# Fitting a nanobody to an acidic face of urease subunit gamma

This site on urease subunit gamma from Natronomonas pharaonis is a largely helical surface rich in glutamates, with arginines and nonpolar side chains scattered among them. Charged groups are costly to pull out of water, so a binder must offer partners to those it buries while also fitting the nonpolar patches.

Target sequence: MNLTPKERERLTIFMAAELARRRKERGVKLNHPETVAYISDWACERAREGMSVAEIRQEATALLTREDVMDGVPELVDMVQVEPMFPDGTKLVTIHDPIRADTREQLEE

Starting nanobody: QLQLVESGGGLVQAGGSMRLSCAASRNISRYRFGWHRQAPGKQRELVAKINFARIYYADSVKGRFTISRDNTKNTVYLQMNSLKVEDTAVYYCAADRPVFDRYYWGQGTQVTVSS

Predicted structure:
Amino acid sequence: MNLTPKERERLTIFMAAELARRRKERGVKLNHPETVAYISDWACERAREGMSVAEIRQEATALLTREDVMDGVPELVDMVQVEPMFPDGTKLVTIHDPIRADTREQLEE
Amino acid sequence: QLQLVESGGGLVQAGGSMRLSCAASRNISRYRFGWHRQAPGKQRELVAKINFARIYYADSVKGRFTISRDNTKNTVYLQMNSLKVEDTAVYYCAADRPVFDRYYWGQGTQVTVSS
């Protein structure tokens, strides 16, 4: 299998995010690296679909709530930065303070 | 929440064209959209999907149908050309917002293709 370094990095993010998703589904609160992977993977997939940088930045703040992560993680994850592939090329996406709501119910309002 | 209303269906002769519209009740820029259809006695099937910049068509409609979206009008379209009797079905607009685990459906619009 001939993968570029960027493709290998993308697969690493995917595998880490898949572990995080399975843990979250079982009710396990995510730690710092699991949280970063979960958000990073989501951002990469939305970029591949052509969601804009601005939309990814805004929507990503609704992915996880304080209930989803271990105590202290929201403050430790003050930004997530990725360089995903968009249909028109690679762009930097920086997501600031991605964990803002206390509960999922707050976001659905 | 998001409400979807399909229009543009009706009766058309085989070989003809028709454009379906799906009007959304709010801004659609963060939603992915699809058209599904259900023929009498059959299961509902995906016809076309537009995920921001990515478009998919079922093999049975490739080259004949075109999905598009106009975010300024909050509307998604399905242009159907070279219609066949087999295309007769109720056509449904569907949408989801990737950050939430929610799927929205319209009421459907009947398309009937006569020979």
């Amino acid at each position: 299998m001939n993968l570029t370094p960027k493709e290998r990095e993308r697969l690493t993010i995917f595998m880490a995010a898949e572990l995080a998703r399975r843990r979250k589904e079982r009710g396990v609160k995510l730690n710092h690296p699991e949280t970063v992977a979960y958000i990073s993977d989501w951002a990469c997939e939305r970029a591949r679909e052509g969601m804009s940088v601005a939309e990814i930045r805004q929507e990503a703040t609704a992915l996880l709530t304080r209930e989803d992560v271990m105590d202290g993680v929201p403050e430790l994850v003050d930004m997530v930065q990725v360089e995903p592939m968009f249909p028109d090329g690679t762009k930097l996406v920086t997501i600031h303070d991605p964990i803002r709501a206390d509960t999922r119910e707050q976001l659905e309002e | 929440q998001l409400q979807l209303v399909e229009s543009g269906g009706g009766l058309v002769q085989a070989g003809g064209s028709m454009r379906l519209s799906c009007a959304a009740s709010r801004n659609i820029s963060r939603y992915r959209f699809g058209w599904h259809r259900q023929a009498p006695g059959k299961q509902r099937e995906l016809v076309a999907k537009i995920n921001f910049a990515r478009i998919y068509y079922a093999d049975s409609v490739k080259g004949r149908f075109t999905i598009s979206r106009d975010n300024t009008k909050n509307t998604v379209y399905l242009q159907m050309n070279s219609l066949k009797v087999e295309d007769t079905a109720v056509y449904y607009c569907a949408a989801d917002r990737p950050v939430f685990d929610r799927y929205y459906w319209g009421q459907g619009t009947q398309v009937t293709v006569s020979s």

All structures and binding outcomes here come from computation rather than measurement. Numbering runs sequentially along each chain, without an antibody scheme. Every swap is made in the binder and judged against the baseline, the best design so far.

## Trial 1: R30E+F52V

R30, in CDR1, lies against target M51, E55, Q58 and E59, with a hydrogen bond to Q58 and a salt bridge to E59. F52, in CDR2, covers target E49, G50 and M51. Introducing R30E+F52V sharply lowers predicted affinity, and the binder can no longer be placed reliably. A carboxylate among glutamates and the missing ring could each be responsible.

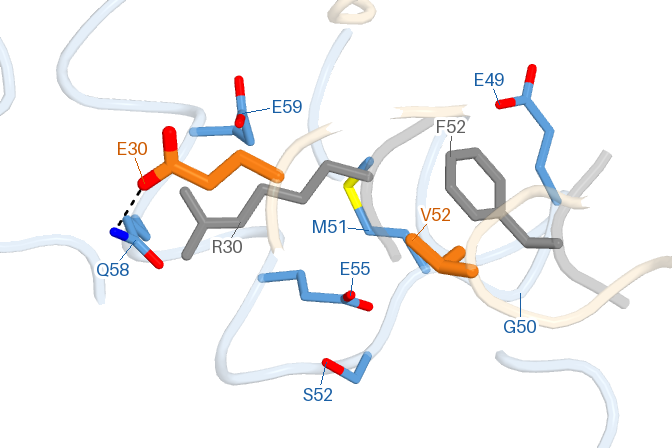
R30E+F52V near target E49, M51, E55 and E59, with old side chains gray, new ones orange and target residues blue. These views use one predicted model apiece and draw its polar contacts as dashes; the description keeps to bonds found in a majority of the models.

## Trial 2: F100I

Consider F100I, in CDR3, where the phenylalanine grazes target R104 and L107. Relative to the baseline, predicted affinity is lowered. Isoleucine finds no lasting contact, perhaps for lack of reach, and binder R30 stops leaning on target E55.

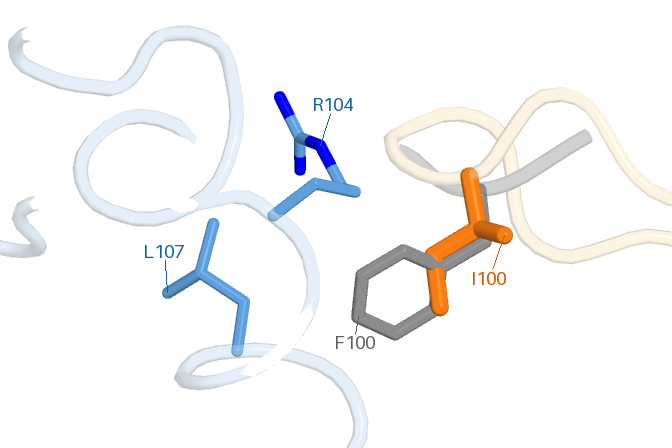
F100I beside target R104 and L107.

## Trial 3: R30T+F100I

R30 bonds to target Q58 and E59, while F100 skims target R104 and L107. Should the binder carry R30T+F100I, its affinity is expected to hold steady, so the baseline stays. T30 rests against target M51, E55 and E59, and I100 brushes target E108. Since F100I alone is unfavorable, threonine seems to compensate.

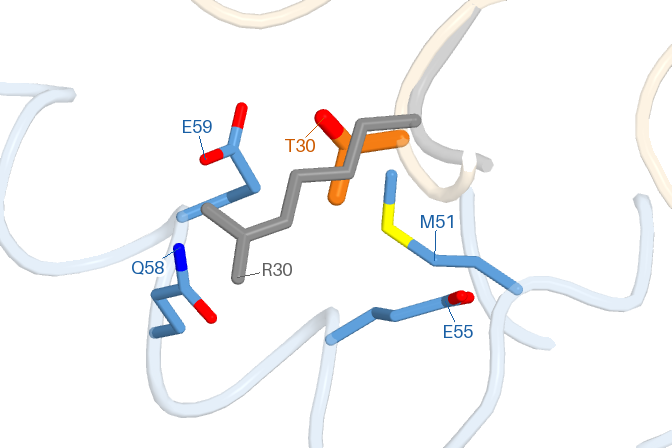
R30T among target M51, E55, Q58 and E59.

## Trial 4: R54P+V99A

R54, in CDR2, hydrogen-bonds to the backbone of target R48 and touches E49. V99, in CDR3, sits against target E59, A62 and L63. Introducing R54P+V99A greatly lowers predicted affinity and leaves the binding mode uncertain. Proline may distort its loop and alanine may leave a gap, but their effects cannot be separated here.

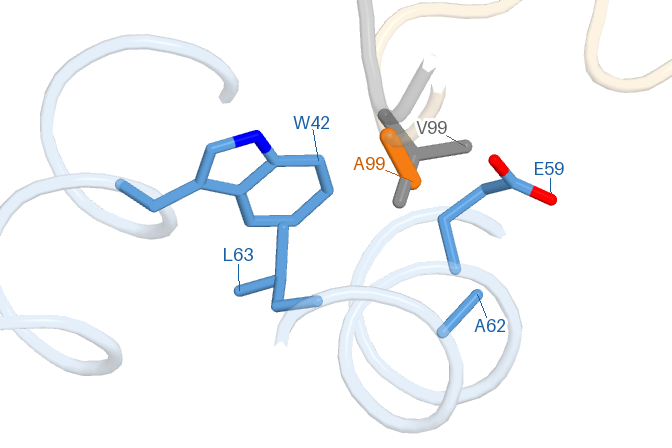
V99A beside target W42, E59, A62 and L63.

## Trial 5: S29N

Consider S29N, at a CDR1 serine that hydrogen-bonds to target E55. Predicted affinity is neither raised nor lowered, and the swap is not kept. Asparagine only grazes E55, but binder R30 gains a salt bridge to that glutamate and binder F100 meets target A62, possibly offsetting the loss.

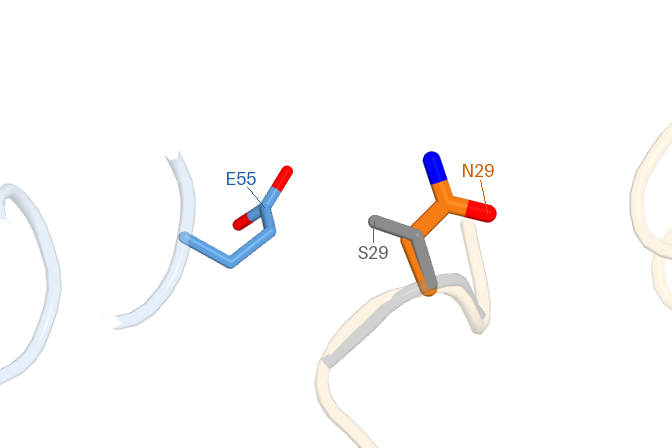
S29N beside target E55.

## Trial 6: F52M

F52 lies across target E49, G50 and M51. Should the binder carry F52M, its affinity is predicted to fall steeply. No dependable binding mode emerges. Glycine leaves the target backbone accessible, and a flat ring probably covers it better than flexible methionine or the short valine of trial 1.

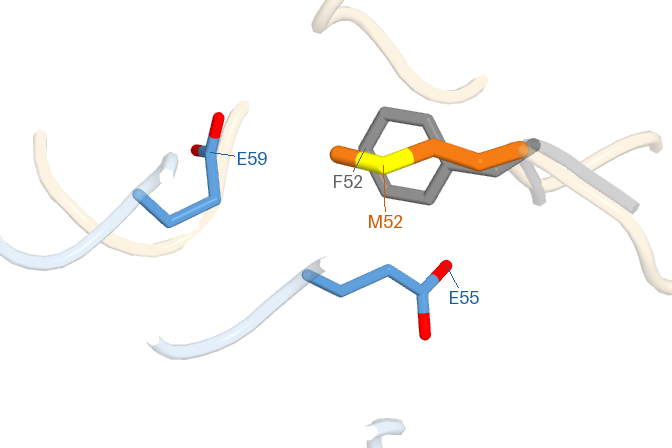
F52M, with the old binder laid onto the new pose and target E55 and E59 drawn.

## Trial 7: S29Y+R54W

S29 hydrogen-bonds to target E55. R54 bonds to the backbone of target R48, close to that residue's positive charge. Introducing S29Y+R54W raises predicted affinity, and this design becomes the baseline.

Y29 leans on target E55, while W54 preserves the backbone bond and the contact with target E49. Binder R30 gains a salt bridge to target E55, and binder A53 and F100 meet target P87 and A62, respectively. Relief of charge repulsion is a plausible reason, though neither swap can be credited from this trial alone.

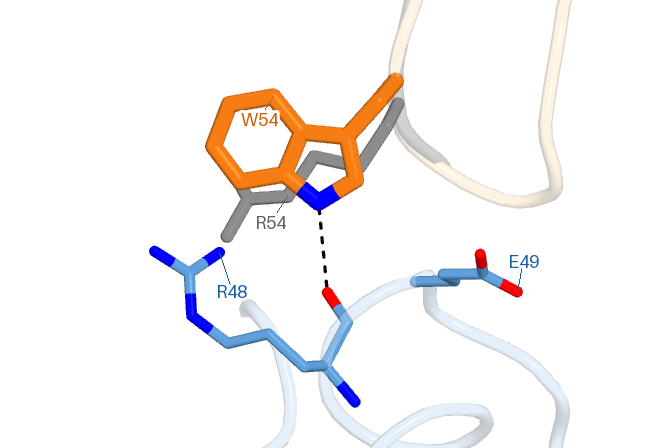
R54W beside target R48 and E49.

## Trial 8: R32Y

Consider R32Y, at a CDR1 arginine that forms a salt bridge with target E49 but sits near target R46. Relative to the new baseline, predicted affinity is lowered. Tyrosine hydrogen-bonds to both residues, while binder A53 loses target P87. The salt bridge apparently outweighs the nearby repulsion.

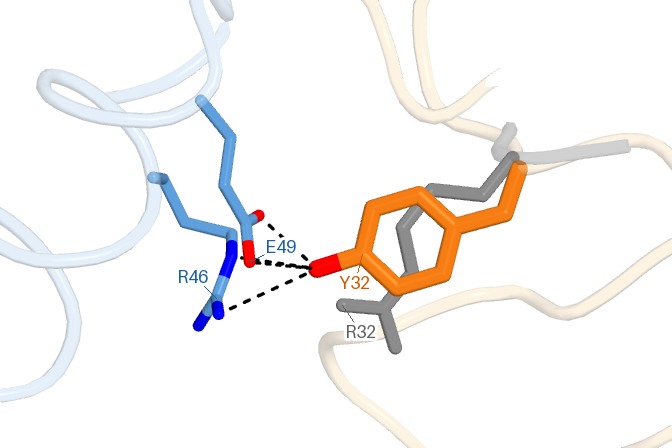
R32Y beside target R46 and E49.

## Trial 9: F100I

F100 now rests on target A62 and L107. Should this baseline carry F100I, its affinity is expected to fall. Isoleucine only skims target A62 and R104. New contacts appear in CDR1, but binder R30 and W54 lose their hydrogen bonds to target Q58 and R48, suggesting that the ring helps seat the whole binder.

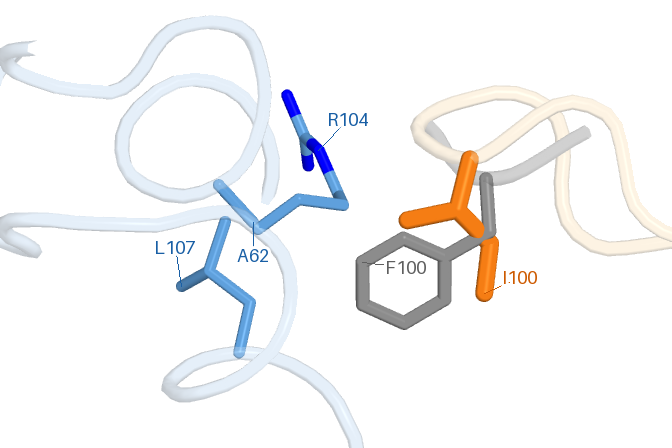
F100I near target A62, R104 and L107.

## Trial 10: R97Y

R97, in CDR3, forms salt bridges with target E59 and E109. Introducing R97Y lowers predicted affinity drastically, leaving no trustworthy model of the complex. Neutral tyrosine presumably cannot replace a positive charge between these carboxylates.

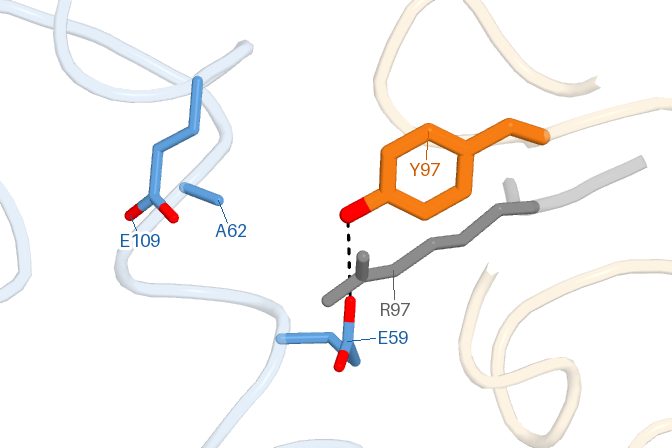
R97Y near target E59, A62 and E109.

## Trial 11: Y29S

Consider Y29S, which restores serine where tyrosine leans on target E55. Predicted affinity is raised, and the swap is carried forward. Serine recovers its hydrogen bond to E55, and binder F100 and Y104 reach target E109, although binder R30 and R102 lose salt bridges to target E55 and E108. A short hydroxyl side chain seems to suit this spot better than a bulky ring.

The baseline now differs from the start only by R54W, which isolates that swap as beneficial. Tryptophan probably helps by offering a hydrogen-bond donor without a positive charge beside target R48.

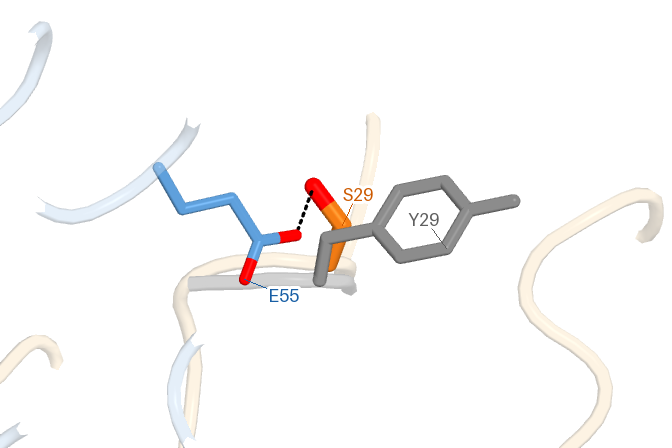
Y29S beside target E55.

## Trial 12: F100I

F100 now contacts target A62, L107, E108 and E109. Should the binder carry F100I here, its predicted affinity will fall. Isoleucine merely brushes target R104, and binder R97 loses its salt bridge to target E109. The branched side chain seems unable to span the surface that the ring covers.

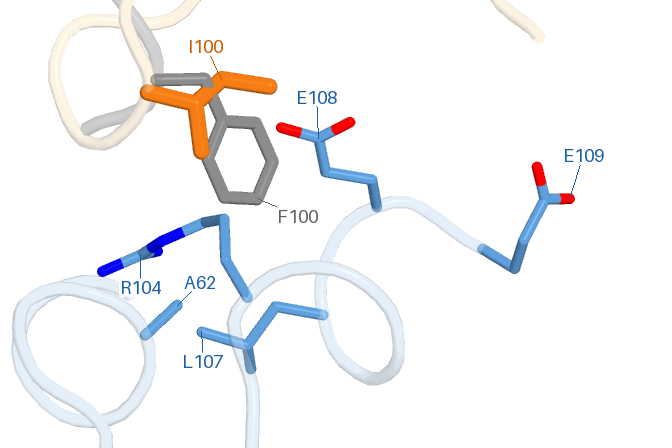
F100I near target A62, R104, L107, E108 and E109.

## Trial 13: R30T+F100I

R30 engages target E55, Q58 and E59, while F100 lies against target A62 and the target's C-terminal end. Introducing R30T+F100I keeps predicted affinity about level, and the baseline stands. T30 touches target M51 and E55 and hydrogen-bonds to E59, while I100 hardly reaches target R104. Comparison with trial 12 again suggests that threonine repays what isoleucine costs.

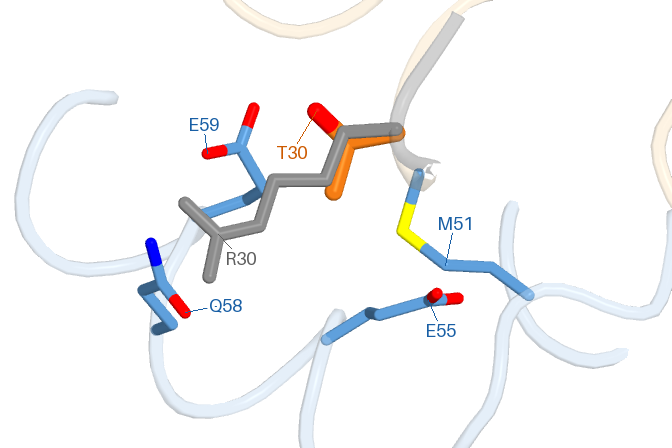
R30T beside target M51, E55, Q58 and E59.

## Trial 14: V99Y

Consider V99Y, at a valine nestled among target W42, E59, A62 and L63. Predicted affinity is greatly lowered, and the binder's placement becomes uncertain. This largely nonpolar niche probably has no room for tyrosine.

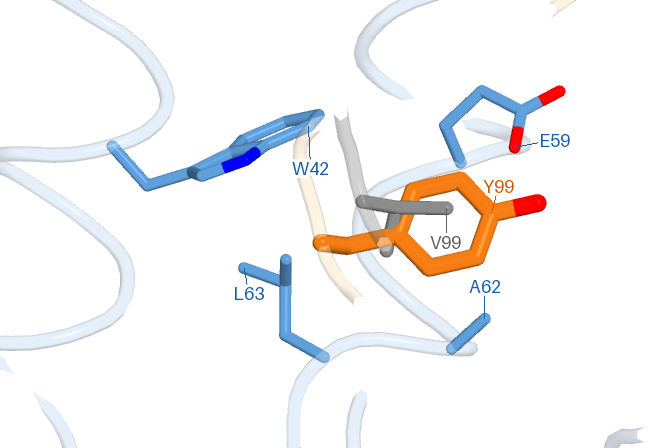
V99Y near target W42, E59, A62 and L63.

## Trial 15: F100Y

F100 spans target A62 and L107 through E109. Should the binder carry F100Y, its affinity is predicted to fall. Tyrosine hydrogen-bonds to the backbone of target L107 and still touches E109, but gives up the other packing contacts, and binder V99 loses target W42. Satisfying the hydroxyl may pull the ring off its nonpolar seat.

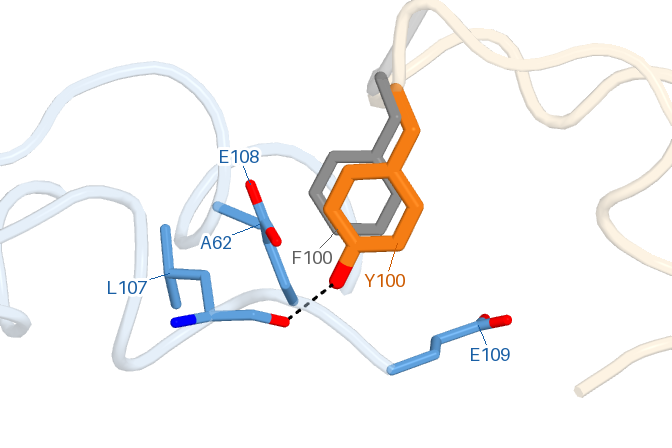
F100Y beside target A62, L107, E108 and E109.

## Trial 16: F100A+R102K

F100 covers that same patch, while R102, also in CDR3, just reaches target E109. Introducing F100A+R102K lowers predicted affinity. Alanine makes no persistent contact, lysine grazes target E108, and binder Y104 loses its hydrogen bond to target E109. The missing ring is the likelier cause, given the other swaps at position 100, but it is not isolated here.

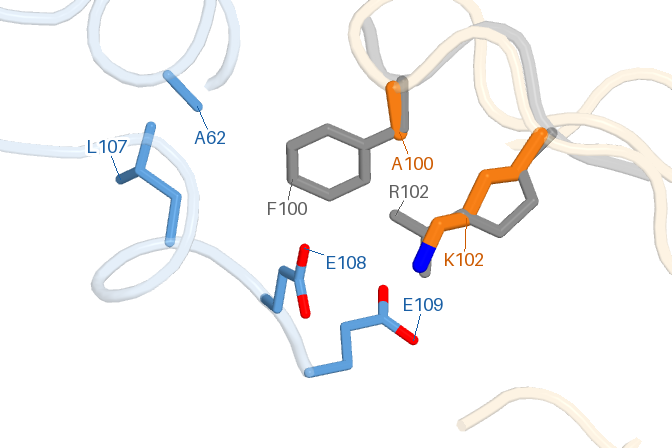
F100A+R102K near target A62, L107, E108 and E109.

## Trial 17: R30T

Consider R30T alone, replacing the arginine that bonds to target Q58 and E59. Predicted affinity is slightly raised, and the swap joins the baseline. Threonine stays against target E55 and E59 but makes neither bond. The contacts do not explain the gain, though a short side chain may cost less to immobilize.

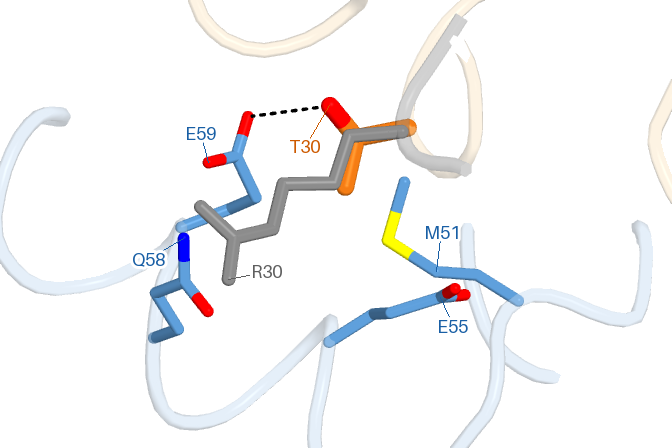
R30T near target M51, E55, Q58 and E59.

## Trial 18: R102K

In this baseline, R102 forms a salt bridge with target E108. Should the binder carry R102K, its affinity is expected to hold steady, so arginine stays. Lysine preserves the bridge, suggesting that either positive side chain serves, and that F100A drives the loss in trial 16.

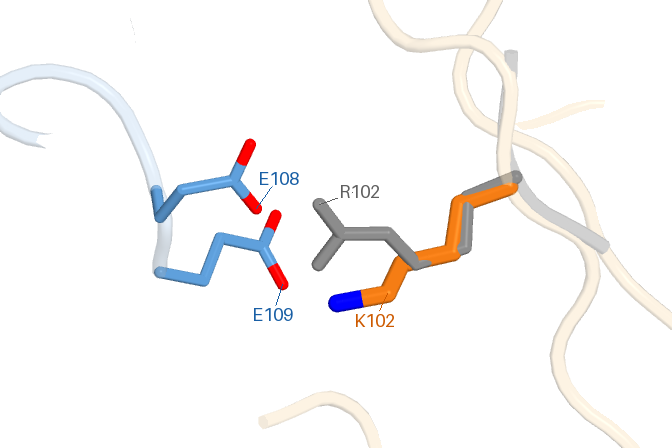
R102K beside target E108 and E109.

## Trial 19: A53G

A53, in CDR2, shares a backbone-to-backbone hydrogen bond with target E49 and touches target P87. Introducing A53G lowers predicted affinity. The backbone bond survives, but the P87 contact goes, as does the hydrogen bond from binder S29 to target E55. The methyl group probably both fills space and steadies the loop.

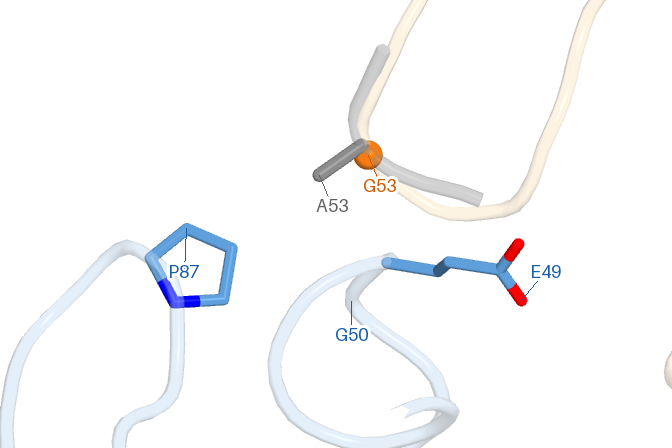
A53G near target E49, G50 and P87.

## What this target wants from a binder

The best design carries R30T+R54W, and its predicted affinity is far above that of the start, with a confidently modelled interface.

Final sequence: QLQLVESGGGLVQAGGSMRLSCAASRNISTYRFGWHRQAPGKQRELVAKINFAWIYYADSVKGRFTISRDNTKNTVYLQMNSLKVEDTAVYYCAADRPVFDRYYWGQGTQVTVSS

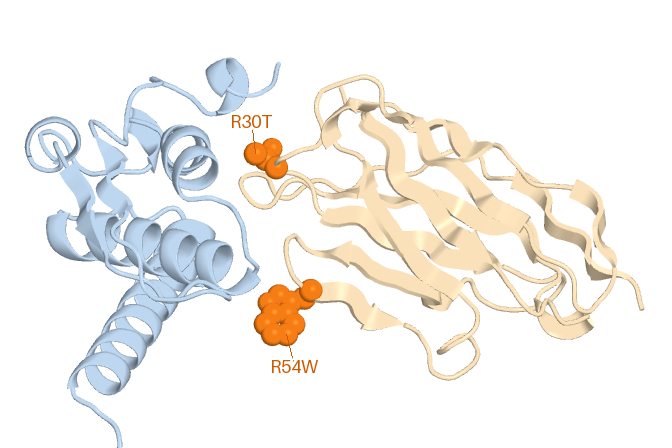
The final complex, with the target pale blue, the binder pale orange and the side chains changed by R30T+R54W as orange spheres.

The predictions favor positive charge at selected places: binder R97 against target E59, binder R32 against target E49, and arginine or lysine at 102 against target E108. An acidic surface does not reward arginine everywhere, however. Tryptophan is preferred at binder position 54, beside target R48, and threonine has a slight edge at 30. At 29, serine suits target E55, with asparagine tolerated and tyrosine less favorable.

Nonpolar fit carries much of the remaining modelled interface. The predictions favor phenylalanine at 52 over target G50 and its neighbors, alanine at 53 against target P87, compact valine at 99 beside target W42 and L63, and phenylalanine at 100 against target A62 and L107. They argue most strongly against methionine at 52 and tyrosine at 97 or 99, and also against tyrosine at 32, glycine at 53, and a smaller or more polar side chain at 100.